The target is an antibiotic biosynthesis monooxygenase from Actinomycetes.

Target sequence: MLVLNRFLVPPDTQDDFREQAHAALAALAGCPGYLSGRLARALEDTAAWTLVTEWESVGAYRRALGNFDVKVHATPLLARSLDEPSAFETLAAAGPGEPVTETASDRAAESWR

Starting antibody Fv, with VH and VL each numbered sequentially: VH: QVQLVQSGAEVKKPGSSVKVSCKASGGSLTGYKVSWVRQAPGQGLEWMGWIKAFEGIENYAQKFQGRVIITADESSNTAYMELNSLKSEDTAVYYCAKKAENEPYYDYGLSIEALGIWGQGTMVTVSS VL: DIVLTQTPLSLPVSLGDQASISCRSSQSLVYNDGNNFLHWYLQKPGQSPKLLIYKGSERFSGVPDRFSGSGSGTDFTLKISRVEAEDLGVYFCSQNFLGPGITFGAGTKLELK

This is the structural model for those sequences.
Amino acid sequence: MLVLNRFLVPPDTQDDFREQAHAALAALAGCPGYLSGRLARALEDTAAWTLVTEWESVGAYRRALGNFDVKVHATPLLARSLDEPSAFETLAAAGPGEPVTETASDRAAESWR
Amino acid sequence: QVQLVQSGAEVKKPGSSVKVSCKASGGSLTGYKVSWVRQAPGQGLEWMGWIKAFEGIENYAQKFQGRVIITADESSNTAYMELNSLKSEDTAVYYCAKKAENEPYYDYGLSIEALGIWGQGTMVTVSS
Amino acid sequence: DIVLTQTPLSLPVSLGDQASISCRSSQSLVYNDGNNFLHWYLQKPGQSPKLLIYKGSERFSGVPDRFSGSGSGTDFTLKISRVEAEDLGVYFCSQNFLGPGITFGAGTKLELK
């Protein structure tokens, strides 16, 4: 599963934001079921930032949010993210030069959307 | 269109606690912030805090830190606000509110976090 | 906390008058793309607040075009070109500038003379 948090970061606060984001990534990366994470900034709008993490499961991510180090070091940053859906199930993926692999949705029925 | 329906009015004694519910219908609270805002009689609006239901991430106004607990139950699509150690000054209407979602697709540019959907309010009276 | 100062606190009008309400912020609310994180609400007697204007100047769905918002950064104005009876109530400005918290102005009561 993927977690994508978007942020709007004024230029004069970006050094502080980056420091907080590094601490958040470190805390999340220490949790069971963490696969990867990236802090990135938009090329066309240097105030638009994203934190992207990948997890083995929804459960792994939810348990990570209960971790003490995550609550101290990551949750304050995540609270600054835009008010939008951030958690996404992976439905398809492809490695370098590999075919697209599809994953069935874990959600029972799309009628609940 | 999402609707927010709150629990009924309550009368409480000083020193007690109150827990107000906010049930959503016509859409899910999952992935969105639910804010709590109160209004004392004849007074202005005062933001208390929010919760992001899926993640359980909370944020509280400094004035209410230590007295307010905001929670969410995804299975019932309901948010809750609990205010402890009640005083007569806590007599107010308590609202839940969230941003509106009116477009068939997201604008992945700047998100407007204005409160477009409000519950009907819950009167909490604290009297000795 | 960002402080919002509304003036006037009470605005007596006759029906058909133009009304103007000011909101001043202790900090700039403009993002580097020109968007302002300042919003206007109307609370009619006995009702929940309703969103009127977002991003300083954008009318929310169903809001009549006699309502307009203007200003940027620290100084914002809500105008009603021709006051109708349904416009009476208390107007609040609010900010959610790039942070987890929200604040409101003290409110402006629009009432008949």

All structures and changes in binding described here are computational predictions, and none has been checked by experiment.

## Mutant 1: VH K33R

The swap VH K33R, in CDR-H1, improves predicted binding. The lysine hydrogen-bonds to the backbone of target S81 and packs against target D83, which it also engages through its own backbone. Arginine keeps all of this and adds a hydrogen bond to the backbone of target A79, while neighbouring VH Y32 gains contact with target E84.

A79 lies near the end of a helix, where backbone carbonyls are often free to accept hydrogen bonds. Arginine's broad guanidinium group may bridge them more readily than lysine's single amine. This mutant becomes the parent, the design on which further swaps are made.

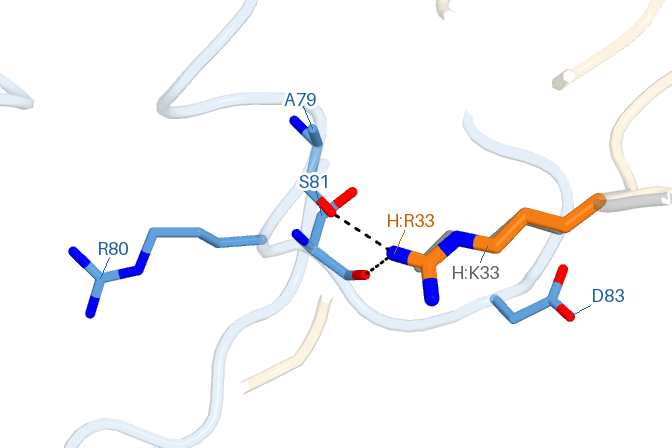
VH K33R beside target A79, R80, S81 and D83, with the old side chain in gray, the new one in orange and target residues in blue. Dashes in these pictures mark polar contacts in a single prediction; the text goes by what most predictions agree on, which may be fewer bonds.

## Mutant 2: VH Y106N

With VH Y106N in CDR-H3, predicted binding is essentially unchanged. Neither the tyrosine nor the smaller asparagine makes lasting contact with the target, so the aromatic ring appears to contribute little in this parent. The swap is not kept.

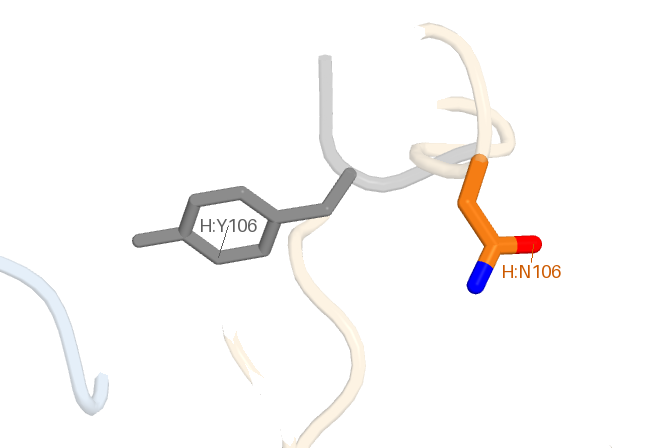
VH Y106N, with the parent overlaid on the mutant's pose and no target residue near enough to draw.

## Mutant 3: VL Y31F

Predicted binding improves with VL Y31F in CDR-L1. In the parent, the tyrosine rests only against target L8. Phenylalanine holds that contact and extends it to target V9, P10 and A47, although VH Y32 loses its contact with target E84.

This patch, where a strand runs into a loop, is nonpolar. Removing the hydroxyl probably lets the ring settle against it without burying a polar group. The new parent carries VH K33R and VL Y31F.

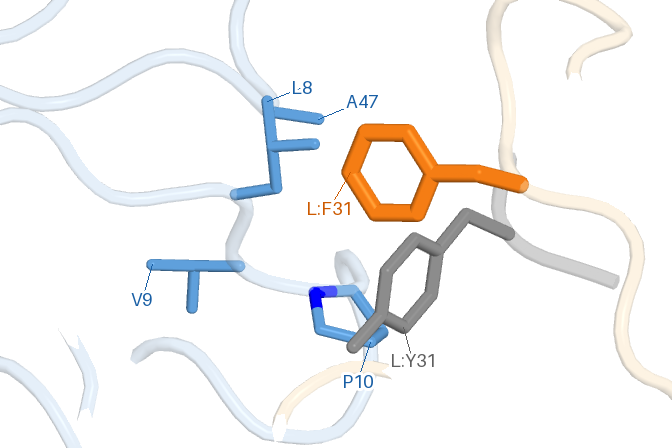
VL Y31F with target L8, V9, P10 and A47.

## Mutant 4: VH W50D

VH W50D, in CDR-H2, reduces predicted binding. The tryptophan lies against target A79, whereas aspartate makes no persistent contact. VH R33 also loses its hydrogen bond to the backbone of target S81.

A short, charged side chain is a poor partner for alanine's methyl group, and it may also disturb the nearby arginine. The parent keeps its tryptophan.

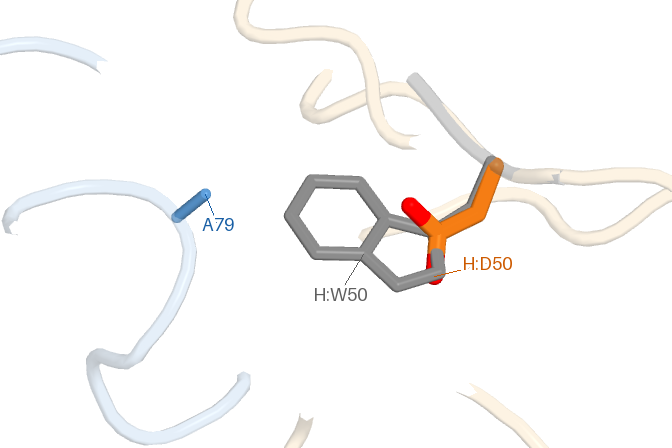
VH W50D with target A79.

## Mutant 5: VH I57R and VL N32D

Combining VH I57R in CDR-H2 with VL N32D in CDR-L1 sharply reduces predicted binding. In the parent, VH I57 sits against target T75, L78 and A79, and VL N32 touches target P11 and A47. The mutant cannot be placed reliably on the target, so its contacts are unknown.

Both swaps bring a charge to a largely nonpolar surface. Either could be responsible, and neither is kept.

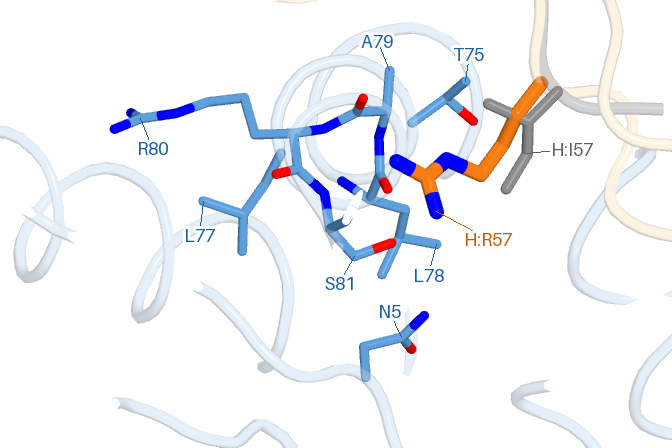
VH I57R overlaid on the parent's pose, with target N5, T75, L77, L78, A79, R80 and S81.

## Mutant 6: VH W50L and VH E55T

Two CDR-H2 swaps, VH W50L and VH E55T, leave predicted binding about where it was. Leucine gives up the tryptophan's contact with target A79. Threonine still touches target Y61, but loses the glutamate's hydrogen bonds to target Y61 and S86 and its packing on target L65. VH F54 also slips off Y61.

Other residues may compensate: VH N59 now meets A79, VH I57 reaches L65, and VH Y32 regains target E84. Tryptophan at VH 50 is thus replaceable in this combination, which suggests that aspartate's charge or small size mattered in mutant 4. The parent stays the same.

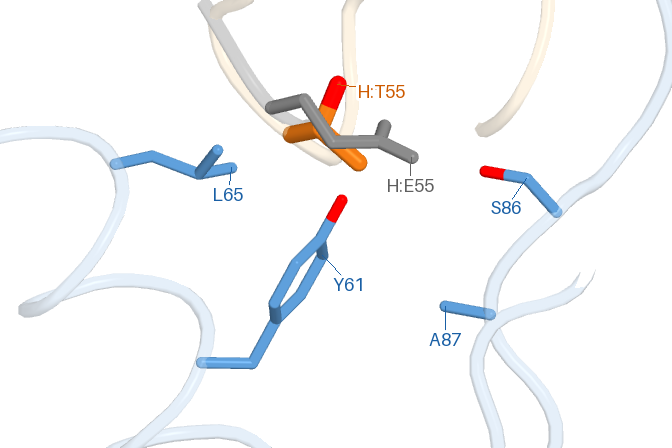
VH E55T with target Y61, L65, S86 and A87.

## Mutant 7: VH G31H and VH F54D

Predicted binding is reduced when VH G31H in CDR-H1 is paired with VH F54D in CDR-H2. The glycine only grazes target E84 and P85, and histidine packs against P85. The phenylalanine, however, nestles among target V58, Y61, R62 and A87, and aspartate holds none of them. VH E55 leaves target Y61 and L65 and gains a hydrogen bond to target N5, while VH Y32 picks up E84.

Losing the ring against the target's helix is the likelier cause, though the swaps are not tested separately. Both are dropped.

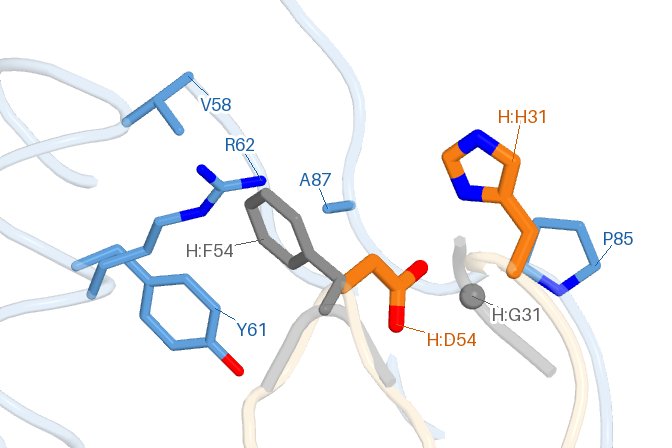
VH F54D and VH G31H with target V58, Y61, R62, P85 and A87.

## Mutant 8: VH G109D

VH G109D, in CDR-H3, makes no real difference to predicted binding. The glycine brushes target R6 and L82, and the aspartate forms no stable contact. An acid near R6 might seem attractive, but no salt bridge appears. The swap is set aside.

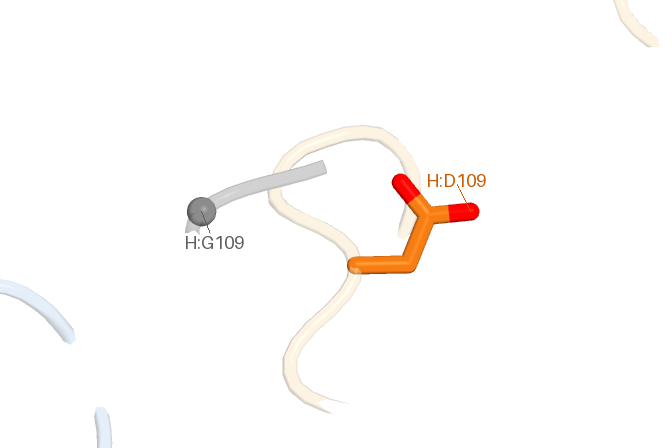
VH G109D, with the parent overlaid on the mutant's pose and no target residue within drawing range.

## Mutant 9: VH K52Y and VL N32M

The mutant carrying VH K52Y in CDR-H2 and VL N32M in CDR-L1 shows greatly reduced predicted binding. The parent's lysine hydrogen-bonds to target S86 and to the backbone of target E84, while its asparagine lies against target P11 and A47. No dependable bound arrangement emerges for the mutant.

A rigid tyrosine is unlikely to reproduce the bonds of a flexible, charged lysine, but the methionine may share the blame. The parent is retained.

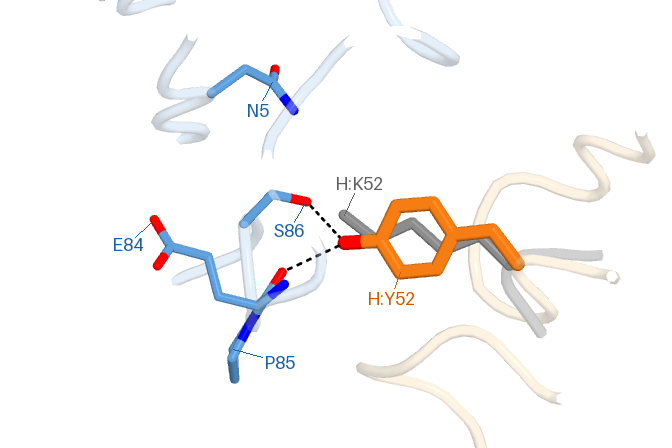
VH K52Y with target N5, E84, P85 and S86.

## Mutant 10: VH G109A and VL F97Y

Together, VH G109A in CDR-H3 and VL F97Y in CDR-L3 improve predicted binding. Neither new side chain does much directly. Alanine lacks even the glycine's faint contacts with target R6 and L82, and tyrosine just skims target P10, where phenylalanine had no regular partner.

The gains appear elsewhere in CDR-H3: the backbone of VH Y106 hydrogen-bonds to target R6, and VH Y108 packs against target L82. Alanine restricts a backbone more than glycine does and may favor this loop shape, but the credit belongs to the pair. Both swaps join VH K33R and VL Y31F in the parent.

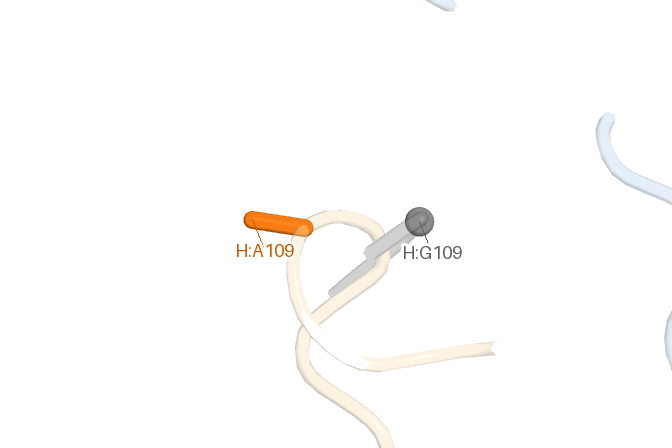
VH G109A, with the parent overlaid on the mutant's pose and no target residue close enough to show.

## Mutant 11: VH K52S and VL N32Q

With VH K52S and VL N32Q, predicted binding is strongly reduced. Serine loses the lysine's hydrogen bonds to target E84 and S86. Glutamine keeps the asparagine's contact with target P11 and adds target A47. In CDR-H3, VH Y106 releases target R6, and VH Y108 comes away from target L8 and L82.

Since the glutamine preserves its local packing, suspicion falls on the missing lysine. That reading fits mutant 9, although VL N32 changes there too. Neither swap is carried forward.

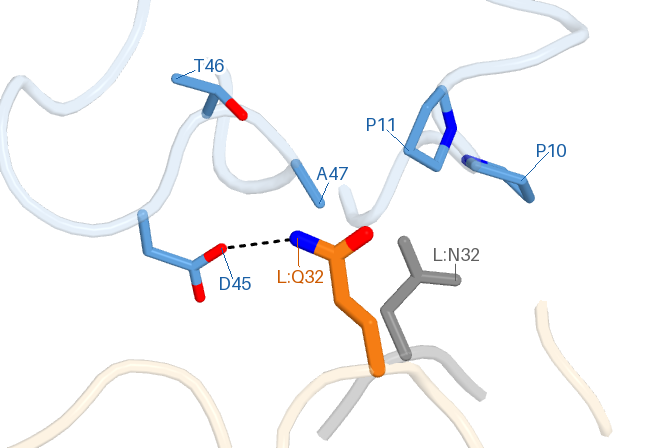
VL N32Q with target P10, P11, D45, T46 and A47.

## Mutant 12: VL G99M

Predicted binding holds level with VL G99M in CDR-L3. Neither glycine nor methionine engages the target consistently, so the added hydrophobic bulk finds no partner there. VH P104 gains contact with target E84, to no evident benefit. The glycine stays.

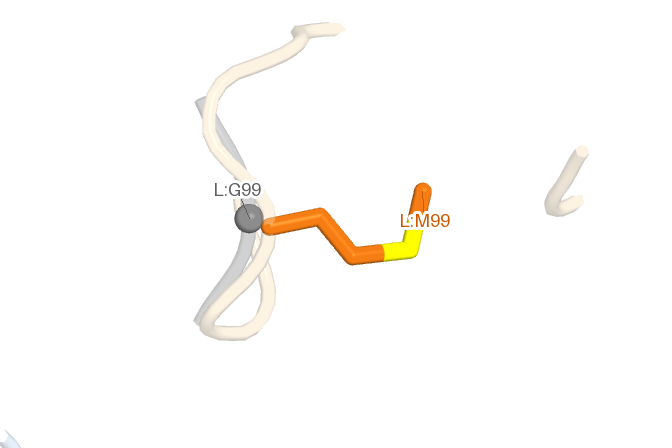
VL G99M, with no target residue near enough to draw.

## Mutant 13: VH E113R

The charge reversal VH E113R, in CDR-H3, reduces predicted binding. Target D83 and E84 are nearby and might be expected to welcome arginine, yet neither the old nor the new side chain holds a contact with the target. VL P100 loses its packing on target A79, but the contacts offer no clear explanation. The swap is discarded.

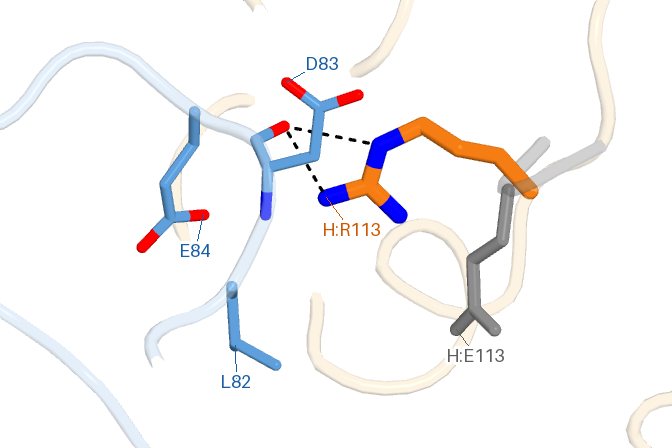
VH E113R with target L82, D83 and E84.

## Mutant 14: VH R33K

Restoring the original lysine with VH R33K reduces predicted binding. Here lysine makes the same contacts as arginine, with target D83 and the backbones of target A79 and S81. The only loss is VL P100 against A79.

The preference agrees with mutant 1, but a bond to A79 cannot be the whole reason. Arginine may offer better bonding geometry or support its neighbours better. It remains in the parent.

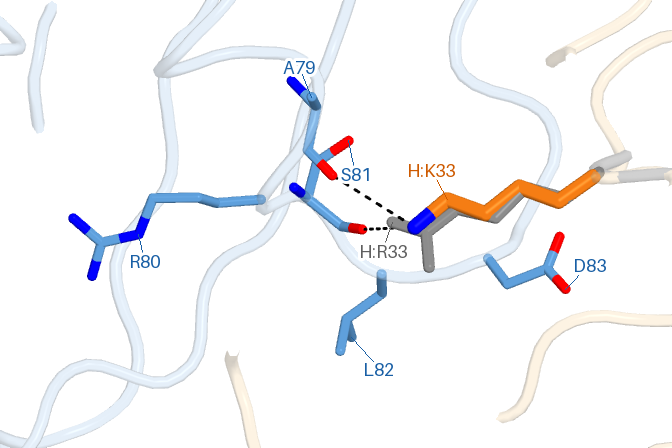
VH R33K with target A79, R80, S81, L82 and D83.

## Mutant 15: VH E55W

For VH E55W, predicted binding is reduced. The glutamate packs against target Y61 and L65 and hydrogen-bonds to target S86. Tryptophan loses that bond but spreads across target M1, V58, Y61, R62, L65 and A87.

Meanwhile VH F54 loses V58 and A87, and VH I57 loses target A79 while gaining L65. The large ring seems to take over surface that its neighbour already covers, so its broad footprint is misleading. The parent keeps glutamate.

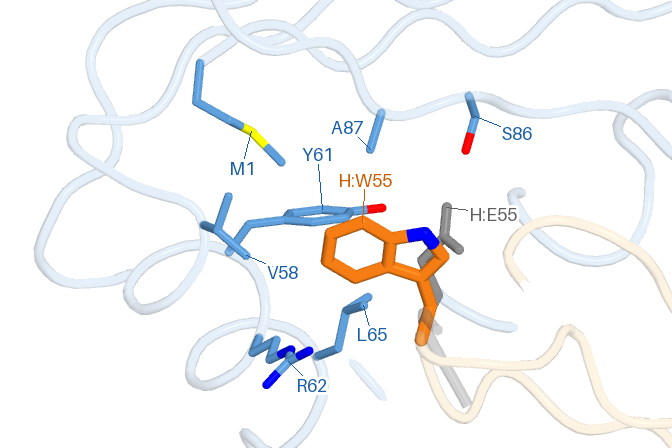
VH E55W with target M1, V58, Y61, R62, L65, S86 and A87.

## Mutant 16: VH R33K and VH S111K

Pairing VH R33K with VH S111K in CDR-H3 reduces predicted binding. Lysine at VH 33 retains target S81 and D83 but misses the backbone of target A79. Neither serine nor lysine at VH 111 stays in contact with the target. VH Y106 loses its bond to target R6, and VH Y108 leaves target L82.

VH R33K is already unfavorable alone, so the effect of VH S111K is uncertain. Neither swap is kept.

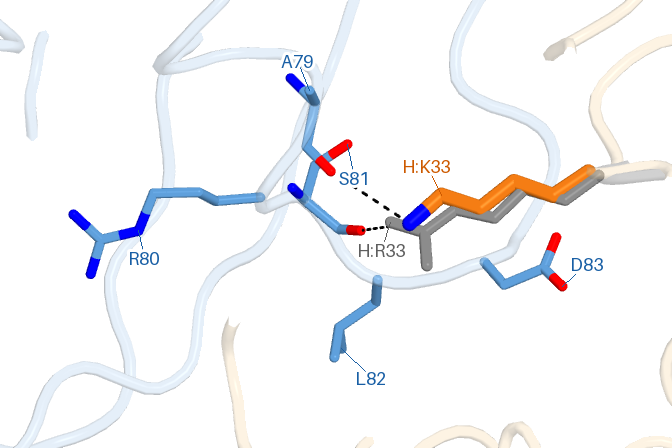
VH R33K with target A79, R80, S81, L82 and D83.

## The resulting design

The best design is mutant 10, which carries VH K33R, VH G109A, VL Y31F and VL F97Y. Its predicted binding is much improved over the starting antibody, and its interface is modelled with confidence.

Final sequence: VH: QVQLVQSGAEVKKPGSSVKVSCKASGGSLTGYRVSWVRQAPGQGLEWMGWIKAFEGIENYAQKFQGRVIITADESSNTAYMELNSLKSEDTAVYYCAKKAENEPYYDYALSIEALGIWGQGTMVTVSS VL: DIVLTQTPLSLPVSLGDQASISCRSSQSLVFNDGNNFLHWYLQKPGQSPKLLIYKGSERFSGVPDRFSGSGSGTDFTLKISRVEAEDLGVYFCSQNYLGPGITFGAGTKLELK

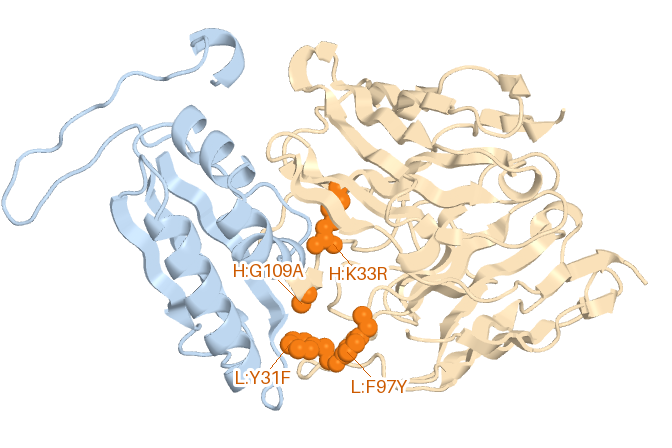
The final complex, with the target in pale blue, the antibody in pale orange and the side chains that differ from the start as orange spheres.

## What this target wants

Along target A79 to S86, the predictions favor long, positively charged side chains that donate hydrogen bonds to the backbone. Arginine is preferred to lysine at VH 33. VH K99 engages target D83, and VH K52 looks worth preserving, although it is never swapped alone.

On either side of this stretch, the predictions favor nonpolar packing. Phenylalanine at VL 31, alongside VL L98, covers the patch around target L8 and P10. VH F54 fits against target V58, R62 and A87, while VH W50, VH I57 and VL P100 gather around target A79. The pairing of VH A109 and VL Y97 appears to help indirectly, bringing CDR-H3 against target R6 and L82.

The predictions argue against putting charges in place of these hydrophobic side chains, crowding VH F54 with a large ring at VH 55, or reversing the charge at VH 113. Swaps that find no partner on the target, such as VH Y106N, VH G109D and VL G99M, bring no predicted gain.